Nanobody designs against a glutaredoxin-like protein

Target, a glutaredoxin-like protein: MSTNRRILTKKTENISNFINNYHSDVINEVEESITNNRVVVVGMAYNPHVSKVNKVLGEQGVQFKYLEYGSYFSMWSQRLSIKMFTGFPTYPQVFVDGTLIGGCDDTIKELNEGTLFNDLKKK

Starting nanobody (VHH), numbered sequentially along the chain like the target: QVQLQESGGGLVQPGGSLRLSCAASGSLTSSTTVGWYRQAPGKQREPVAISDGRGKTEYAEPVKGRFTISRDNAQNKVYLQMNSLKPEDTAVYYCWLWDLDRLEESWGQGTQVTVSS

In silico complex, binder last:
Amino acid sequence: MSTNRRILTKKTENISNFINNYHSDVINEVEESITNNRVVVVGMAYNPHVSKVNKVLGEQGVQFKYLEYGSYFSMWSQRLSIKMFTGFPTYPQVFVDGTLIGGCDDTIKELNEGTLFNDLKKK
Amino acid sequence: QVQLQESGGGLVQPGGSLRLSCAASGSLTSSTTVGWYRQAPGKQREPVAISDGRGKTEYAEPVKGRFTISRDNAQNKVYLQMNSLKPEDTAVYYCWLWDLDRLEESWGQGTQVTVSS
Repeated sequence: MSTNRRILTKKTENISNFINNYHSDVINEVEESITNNRVVVVGMAYNPHVSKVNKVLGEQGVQFKYLEYGSYFSMWSQRLSIKMFTGFPTYPQVFVDGTLIGGCDDTIKELNEGTLFNDLKKK
Repeated sequence: QVQLQESGGGLVQPGGSLRLSCAASGSLTSSTTVGWYRQAPGKQREPVAISDGRGKTEYAEPVKGRFTISRDNAQNKVYLQMNSLKPEDTAVYYCWLWDLDRLEESWGQGTQVTVSS
């Protein structure tokens, strides 16, 4: 399902080029990871919500790749670029089979009430 | 829920030192992340130093080399050694704890640090 969020389209060429290249190496890494791994968590160090979702996924036996981009002290622009890419404004950002399912609360709800993780939990 | 109580704040001249302490009512373990935040008048609360339960530490750029976070798990204490203090370090300093086992966050009441001549 696509989103209908308004995105300003009229930009000068210089600004479009800047946006297209803004930490594109980080975006490439995220895209490669969600292509090559069934579950990906994108987060940052010392964030309680990131720590919580990683712990809960681990306790359920879900194998996942964790991508960490800095902390409260670093890599602000890289984390901003990821938000621009996904349109989701917070961390963690959790992906199942290439689909963004949300943050910590969304993931826990999916684990408890949904079906996306059913073949990913260990018996 | 873990209770946190800070102490050691006060008035100090530029270039001076203070050691902040934070007493925790519960156990500090390898699953406990601790830190110090500060809030200057008219500014947002910001992180200063964080220590995870495995000894990894990280510092805000303005305090690197001057401040040292440490913890004593046996005594349930967290410390912030602040050296070479500057007027811009003036703030209320808050102890912070994240307990991964209980999934609980705790904040202290804060202690005032004032650096002025």

All structures and outcomes here are computed predictions, and none comes from a lab measurement.

Design 1. The T33Y/Y59S variant is predicted to gain affinity over the starting nanobody. In CDR1, Thr33 only grazes the target's Tyr46, whereas the larger Tyr33 packs against it. In CDR2, position 59 stays at the edge of the target's Phe73 as either tyrosine or serine, and in CDR3, Leu100 loses contact with the target's Ser51. The new aromatic packing is the likeliest source of the gain, although neither mutation is tested alone. Both are carried forward.

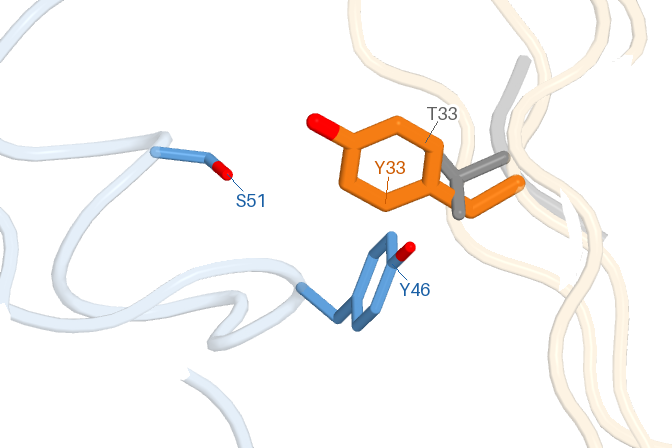
T33Y beside the target's Tyr46 and Ser51, with the old side chain in gray, the new one in orange and target residues in blue. Only one of the repeated predictions is pictured each time, with dashes for its possible hydrogen bonds; the discussion ignores those that don't recur across predictions.

Design 2. With I50M, predicted affinity rises above that of the best design so far. Methionine at this CDR2 position lies against the same three target rings as isoleucine: Tyr46, Tyr72 and Phe73. Nearby, the binder's Tyr33 now reaches the target's Ser51, and its Leu100 packs on the target's Ser51 and Lys55. A flexible, unbranched side chain may settle among the rings in a way that lets the other loops close in. Met50 is kept.

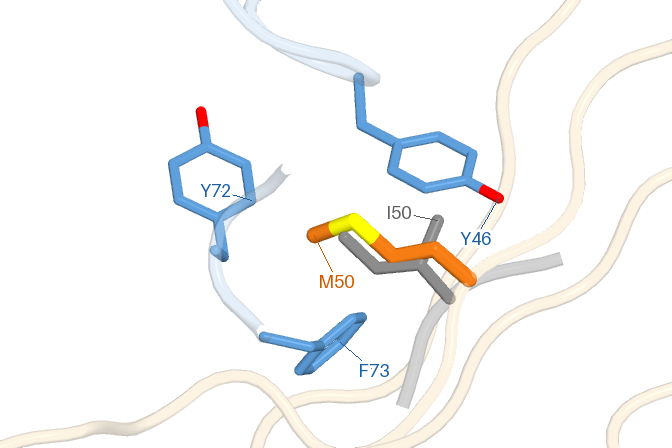
I50M with the target's Tyr46, Tyr72 and Phe73.

Design 3. Swapped into the best design so far, T32N/M50I makes little difference to predicted binding. Position 32 in CDR1 has no stable contact with the target before or after. Ile50 meets the same three rings, but the Tyr33 and Leu100 contacts that arrived with methionine disappear. In their place, the binder's Glu58 hydrogen-bonds to the target's Tyr46 and its Leu103 reaches the target's Lys55. These may compensate, so methionine's advantage seems to depend on context. Neither mutation is kept.

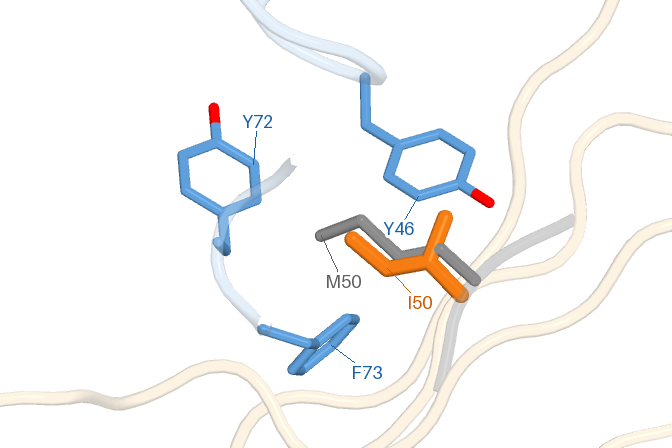
M50I with the target's Tyr46, Tyr72 and Phe73.

Design 4. E58W is expected to weaken binding greatly. Glu58 in CDR2 does two jobs, resting against the target's Tyr46 and Phe73 while hydrogen-bonding to its Ser71. With tryptophan, the complex can no longer be modelled reliably. The bulky ring cannot accept a hydrogen bond as a carboxylate does, which may be the cause, but there are no dependable new contacts to check. Glu58 stays.

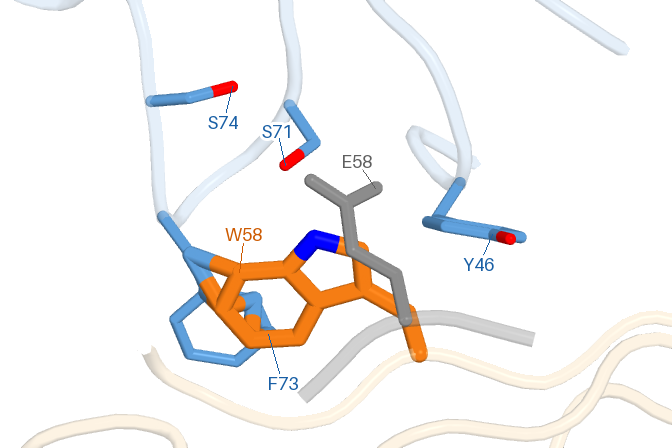
E58W with the target's Tyr46, Ser71, Phe73 and Ser74.

Design 5. The Y33F/L103I variant is predicted to lose much of its affinity. Beforehand, Tyr33 packs on the target's Tyr46 and Ser51, and Leu103 in CDR3 lies along the target's Lys52. Afterwards, the nanobody has no convincing placement. Both mutations look conservative, one removing a hydroxyl and the other moving a branch closer to the backbone, and the loss cannot be assigned to either. Both are dropped.

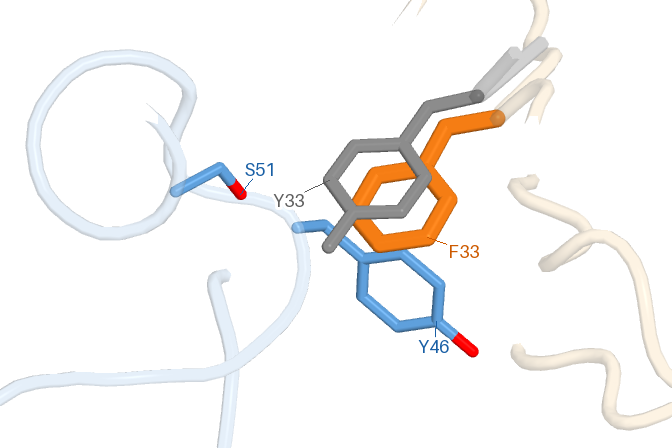
Y33F with the target's Tyr46 and Ser51.

Design 6. The predicted affinity of S59G/L103I sinks far below that of the best design so far. Gly59 remains as marginal to the target's Phe73 as serine was, and Ile103 touches the target's Lys55 as well as Lys52. However, the binder's Tyr33 loses the target's Ser51, and its Leu100 loses both Ser51 and Lys55. Design 3 sheds those same contacts without harm, so they hardly explain the drop. Sharing L103I with design 5 makes that mutation a suspect, though glycine could also loosen the CDR2 backbone. Neither is kept.

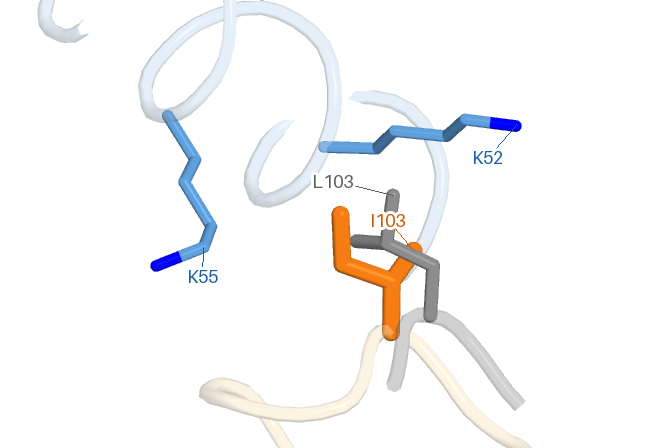
L103I with the target's Lys52 and Lys55.

Design 7. Introducing E58L severely impairs modelled binding. Glutamate's packing on the target's Tyr46 and Phe73 and its hydrogen bond to Ser71 give way to a complex with no reliable arrangement. Leucine is much smaller than tryptophan, so excess bulk is unlikely to be the whole story at position 58. The loss of the carboxylate fits both results, and glutamate is retained.

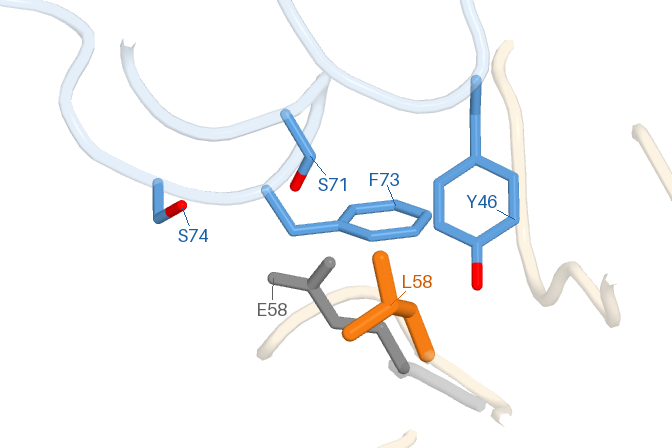
E58L with the target's Tyr46, Ser71, Phe73 and Ser74.

Design 8. S51V is expected to weaken binding. The binder's Ser51, in CDR2, only brushes the target's Tyr46, and valine does the same. No other contact changes, so the interface offers no explanation. A nonpolar side chain branched next to the backbone may suit the local structure of the nanobody less well. The mutation is discarded.

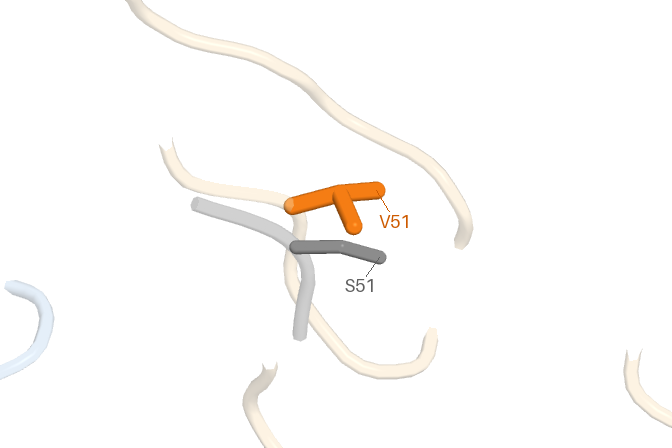
S51V on the binder, with no target residue close enough to be drawn.

Design 9. The S51Y/L100R variant is predicted to roughly match the affinity of the best design so far. Tyr51, despite its size, remains peripheral to the target's Tyr46. Arg100 keeps leucine's contact with the target's Ser51 but not with Lys55, which the binder's Leu103 picks up. At the target's Tyr46, the binder's Asp52 begins to pack and its Glu58 trades packing for a hydrogen bond, while Tyr33 lets go of the target's Ser51. The gains and losses appear to cancel, and neither mutation is adopted.

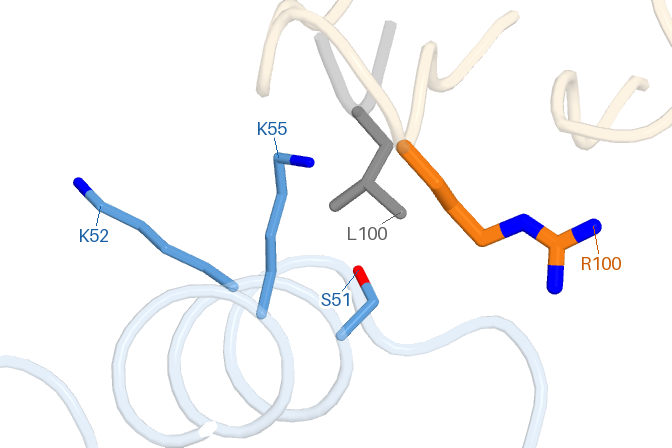
L100R with the target's Ser51, Lys52 and Lys55.

Design 10. With W96F/D101T in CDR3, predicted affinity falls far below that of the best design so far. Trp96 packs on the target's Pro48. Asp101, which forms a salt bridge with the target's Lys55 in the starting design, is by now only loosely in touch with it. The variant gives no trustworthy complex. A smaller ring may cover the proline poorly, and threonine removes a negative charge near a lysine, but the two effects cannot be separated. Both original residues stay.

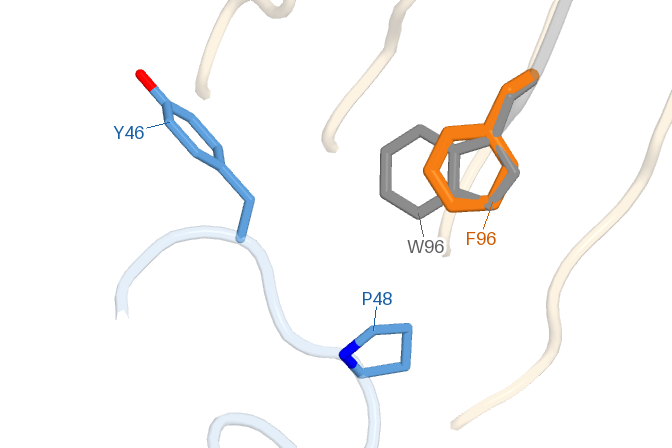
W96F with the target's Tyr46 and Pro48, the variant overlaid on the earlier design's pose.

Design 11. Placed in the best design so far, D52I/K56I sharply reduces predicted binding. In CDR2, Ile52 packs on the target's Tyr46, which aspartate only skims. Lys56 lightly touches the target's Tyr46 and Glu68, and Ile56 keeps only the first of these. The added packing does not account for so poor a result. Replacing two charged residues with hydrophobic ones may unsettle the loop or remove a weak attraction to the target's Glu68. The pair is rejected.

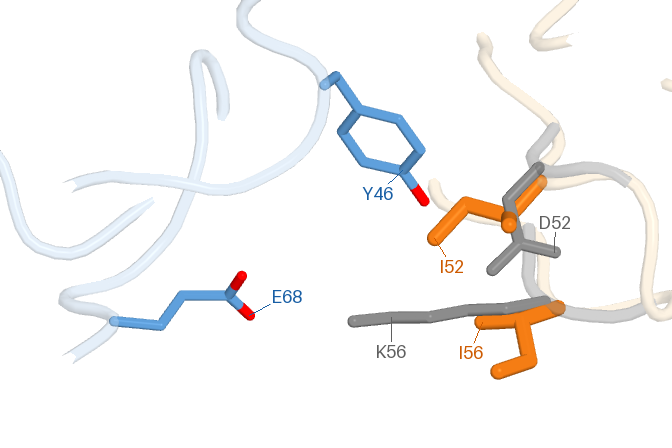
K56I/D52I with the target's Tyr46 and Glu68.

Design 12. L100Q is expected to strengthen binding. Leucine packs on the target's Ser51 and Lys55, whereas glutamine only just reaches them. Its CDR3 neighbors take over, with Trp98 packing on the target's Ser51 and Leu103 on Lys55, although the binder's Tyr33 loses the target's Ser51. A polar side chain may be more comfortable at this rim of the interface, leaving the helix to the other residues. Gln100 is carried forward.

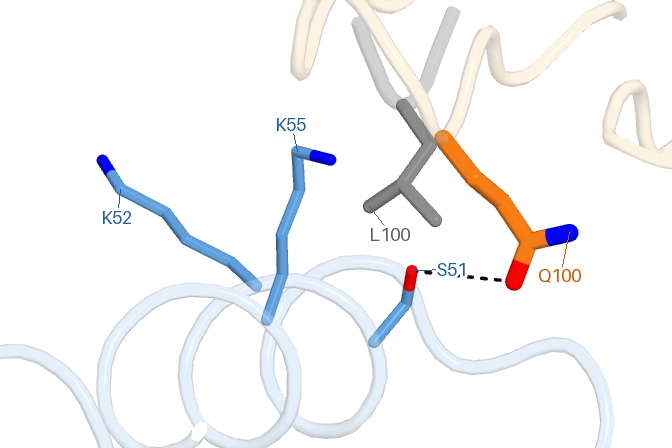
L100Q with the target's Ser51, Lys52 and Lys55.

Design 13. The T57P/E58M variant is predicted to suffer a large loss of affinity. Thr57 in CDR2 makes only slight contact with the target's Tyr46, while Glu58 packs on Tyr46 and Phe73 and bonds to Ser71. With both replaced, the binding geometry is uncertain. Methionine has glutamate's reach without its carboxylate, which fits the earlier results at position 58, but proline could also distort the backbone. Neither is kept.

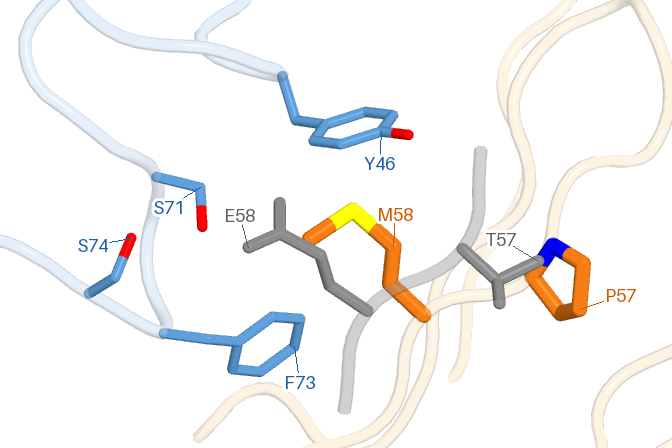
E58M/T57P with the target's Tyr46, Ser71, Phe73 and Ser74.

Design 14. With E58L, now alongside Gln100, predicted affinity again drops far below that of the best design so far. As in design 7, no reliable complex remains once glutamate's packing and its hydrogen bond to the target's Ser71 are given up. The change in CDR3 does not make up for it, and Glu58 stays.

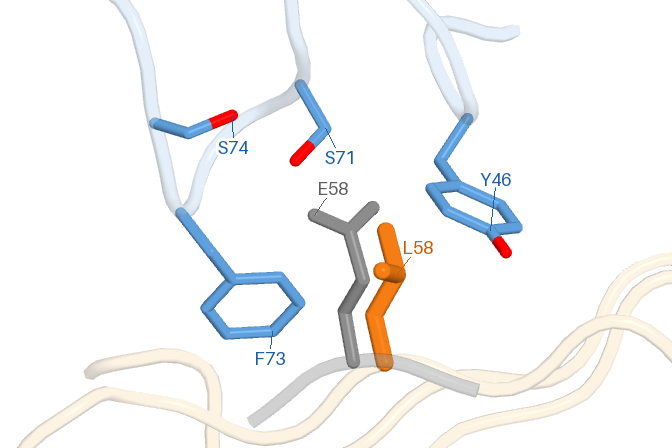
E58L with the target's Tyr46, Ser71, Phe73 and Ser74.

Design 15. Added to the best design so far, Y33W/S51N boosts predicted binding. Tyr33 packs only on the target's Tyr46 at this stage, while the broader Trp33 spans the target's Tyr46, Asn47 and Ser51. The binder's Asn51 stays as peripheral to the target's Tyr46 as serine was, and its neighbor Asp52 now packs on that ring. Tryptophan's wider coverage is the more visible explanation, though asparagine may help shape CDR2. Both mutations are carried forward.

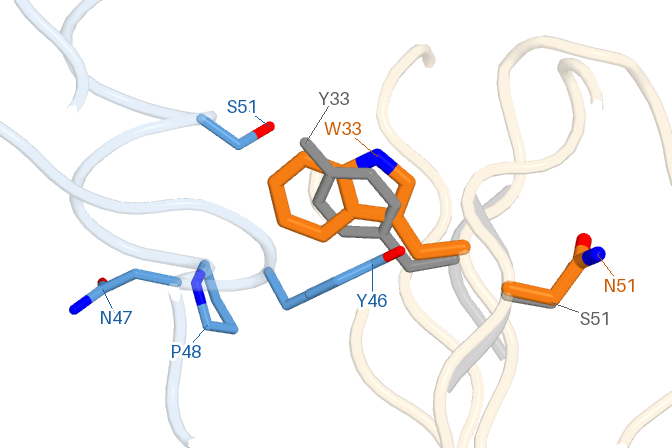
Y33W/S51N with the target's Tyr46, Asn47, Pro48 and Ser51.

Design 16. Q100R is expected to leave binding about the same. Arginine, like glutamine, makes only glancing contact with the target's Ser51 and Lys55. The position probably has enough solvent around it to take a long charged side chain, even near a lysine. Gln100 is retained.

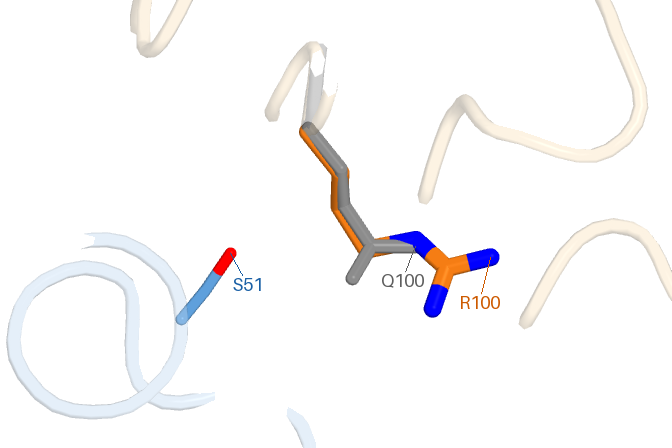
Q100R with the target's Ser51.

The best design overall is design 15, which differs from the start by T33W/I50M/S51N/Y59S/L100Q. Its interface is modelled with confidence, and it is predicted to bind far better than the starting nanobody.

Final sequence: QVQLQESGGGLVQPGGSLRLSCAASGSLTSSTWVGWYRQAPGKQREPVAMNDGRGKTESAEPVKGRFTISRDNAQNKVYLQMNSLKPEDTAVYYCWLWDQDRLEESWGQGTQVTVSS

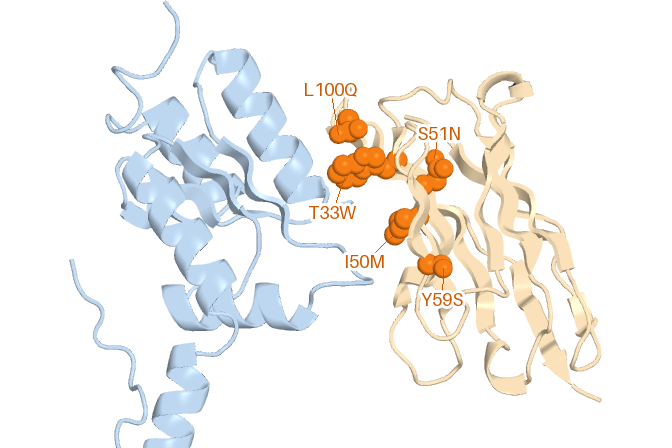
The whole final complex, with the target in pale blue, the binder in pale orange and side chains that differ from the start as orange spheres.

The predictions favor a binder that covers two neighboring patches of this target. The first is made of the target's loop aromatics, Tyr46, Tyr72 and Phe73. It suits a hydrophobic side chain at binder position 50, with methionine somewhat preferred, supported by the framework's Pro47 and Ala60 and by Asp52 against the target's Tyr46. The clearest requirement is the binder's Glu58, which packs on the target's Phe73 and hydrogen-bonds to its Ser71.

The second patch is the target's helix from Pro48 to Lys55. The binder's Trp96 and Trp98 cover the target's Pro48, Trp98 also packs on and hydrogen-bonds to the target's Ser51, and Leu103 lies along the target's Lys52 and Lys55. A large aromatic at binder position 33, tryptophan in the best design, links the two patches, while position 100 does well with a polar residue at the rim.

The predictions argue against hydrophobic replacements for the binder's Glu58 and against valine at its position 51. They also disfavor Y33F/L103I, S59G/L103I, W96F/D101T and D52I/K56I, though only as pairs, since none of those mutations is tested alone.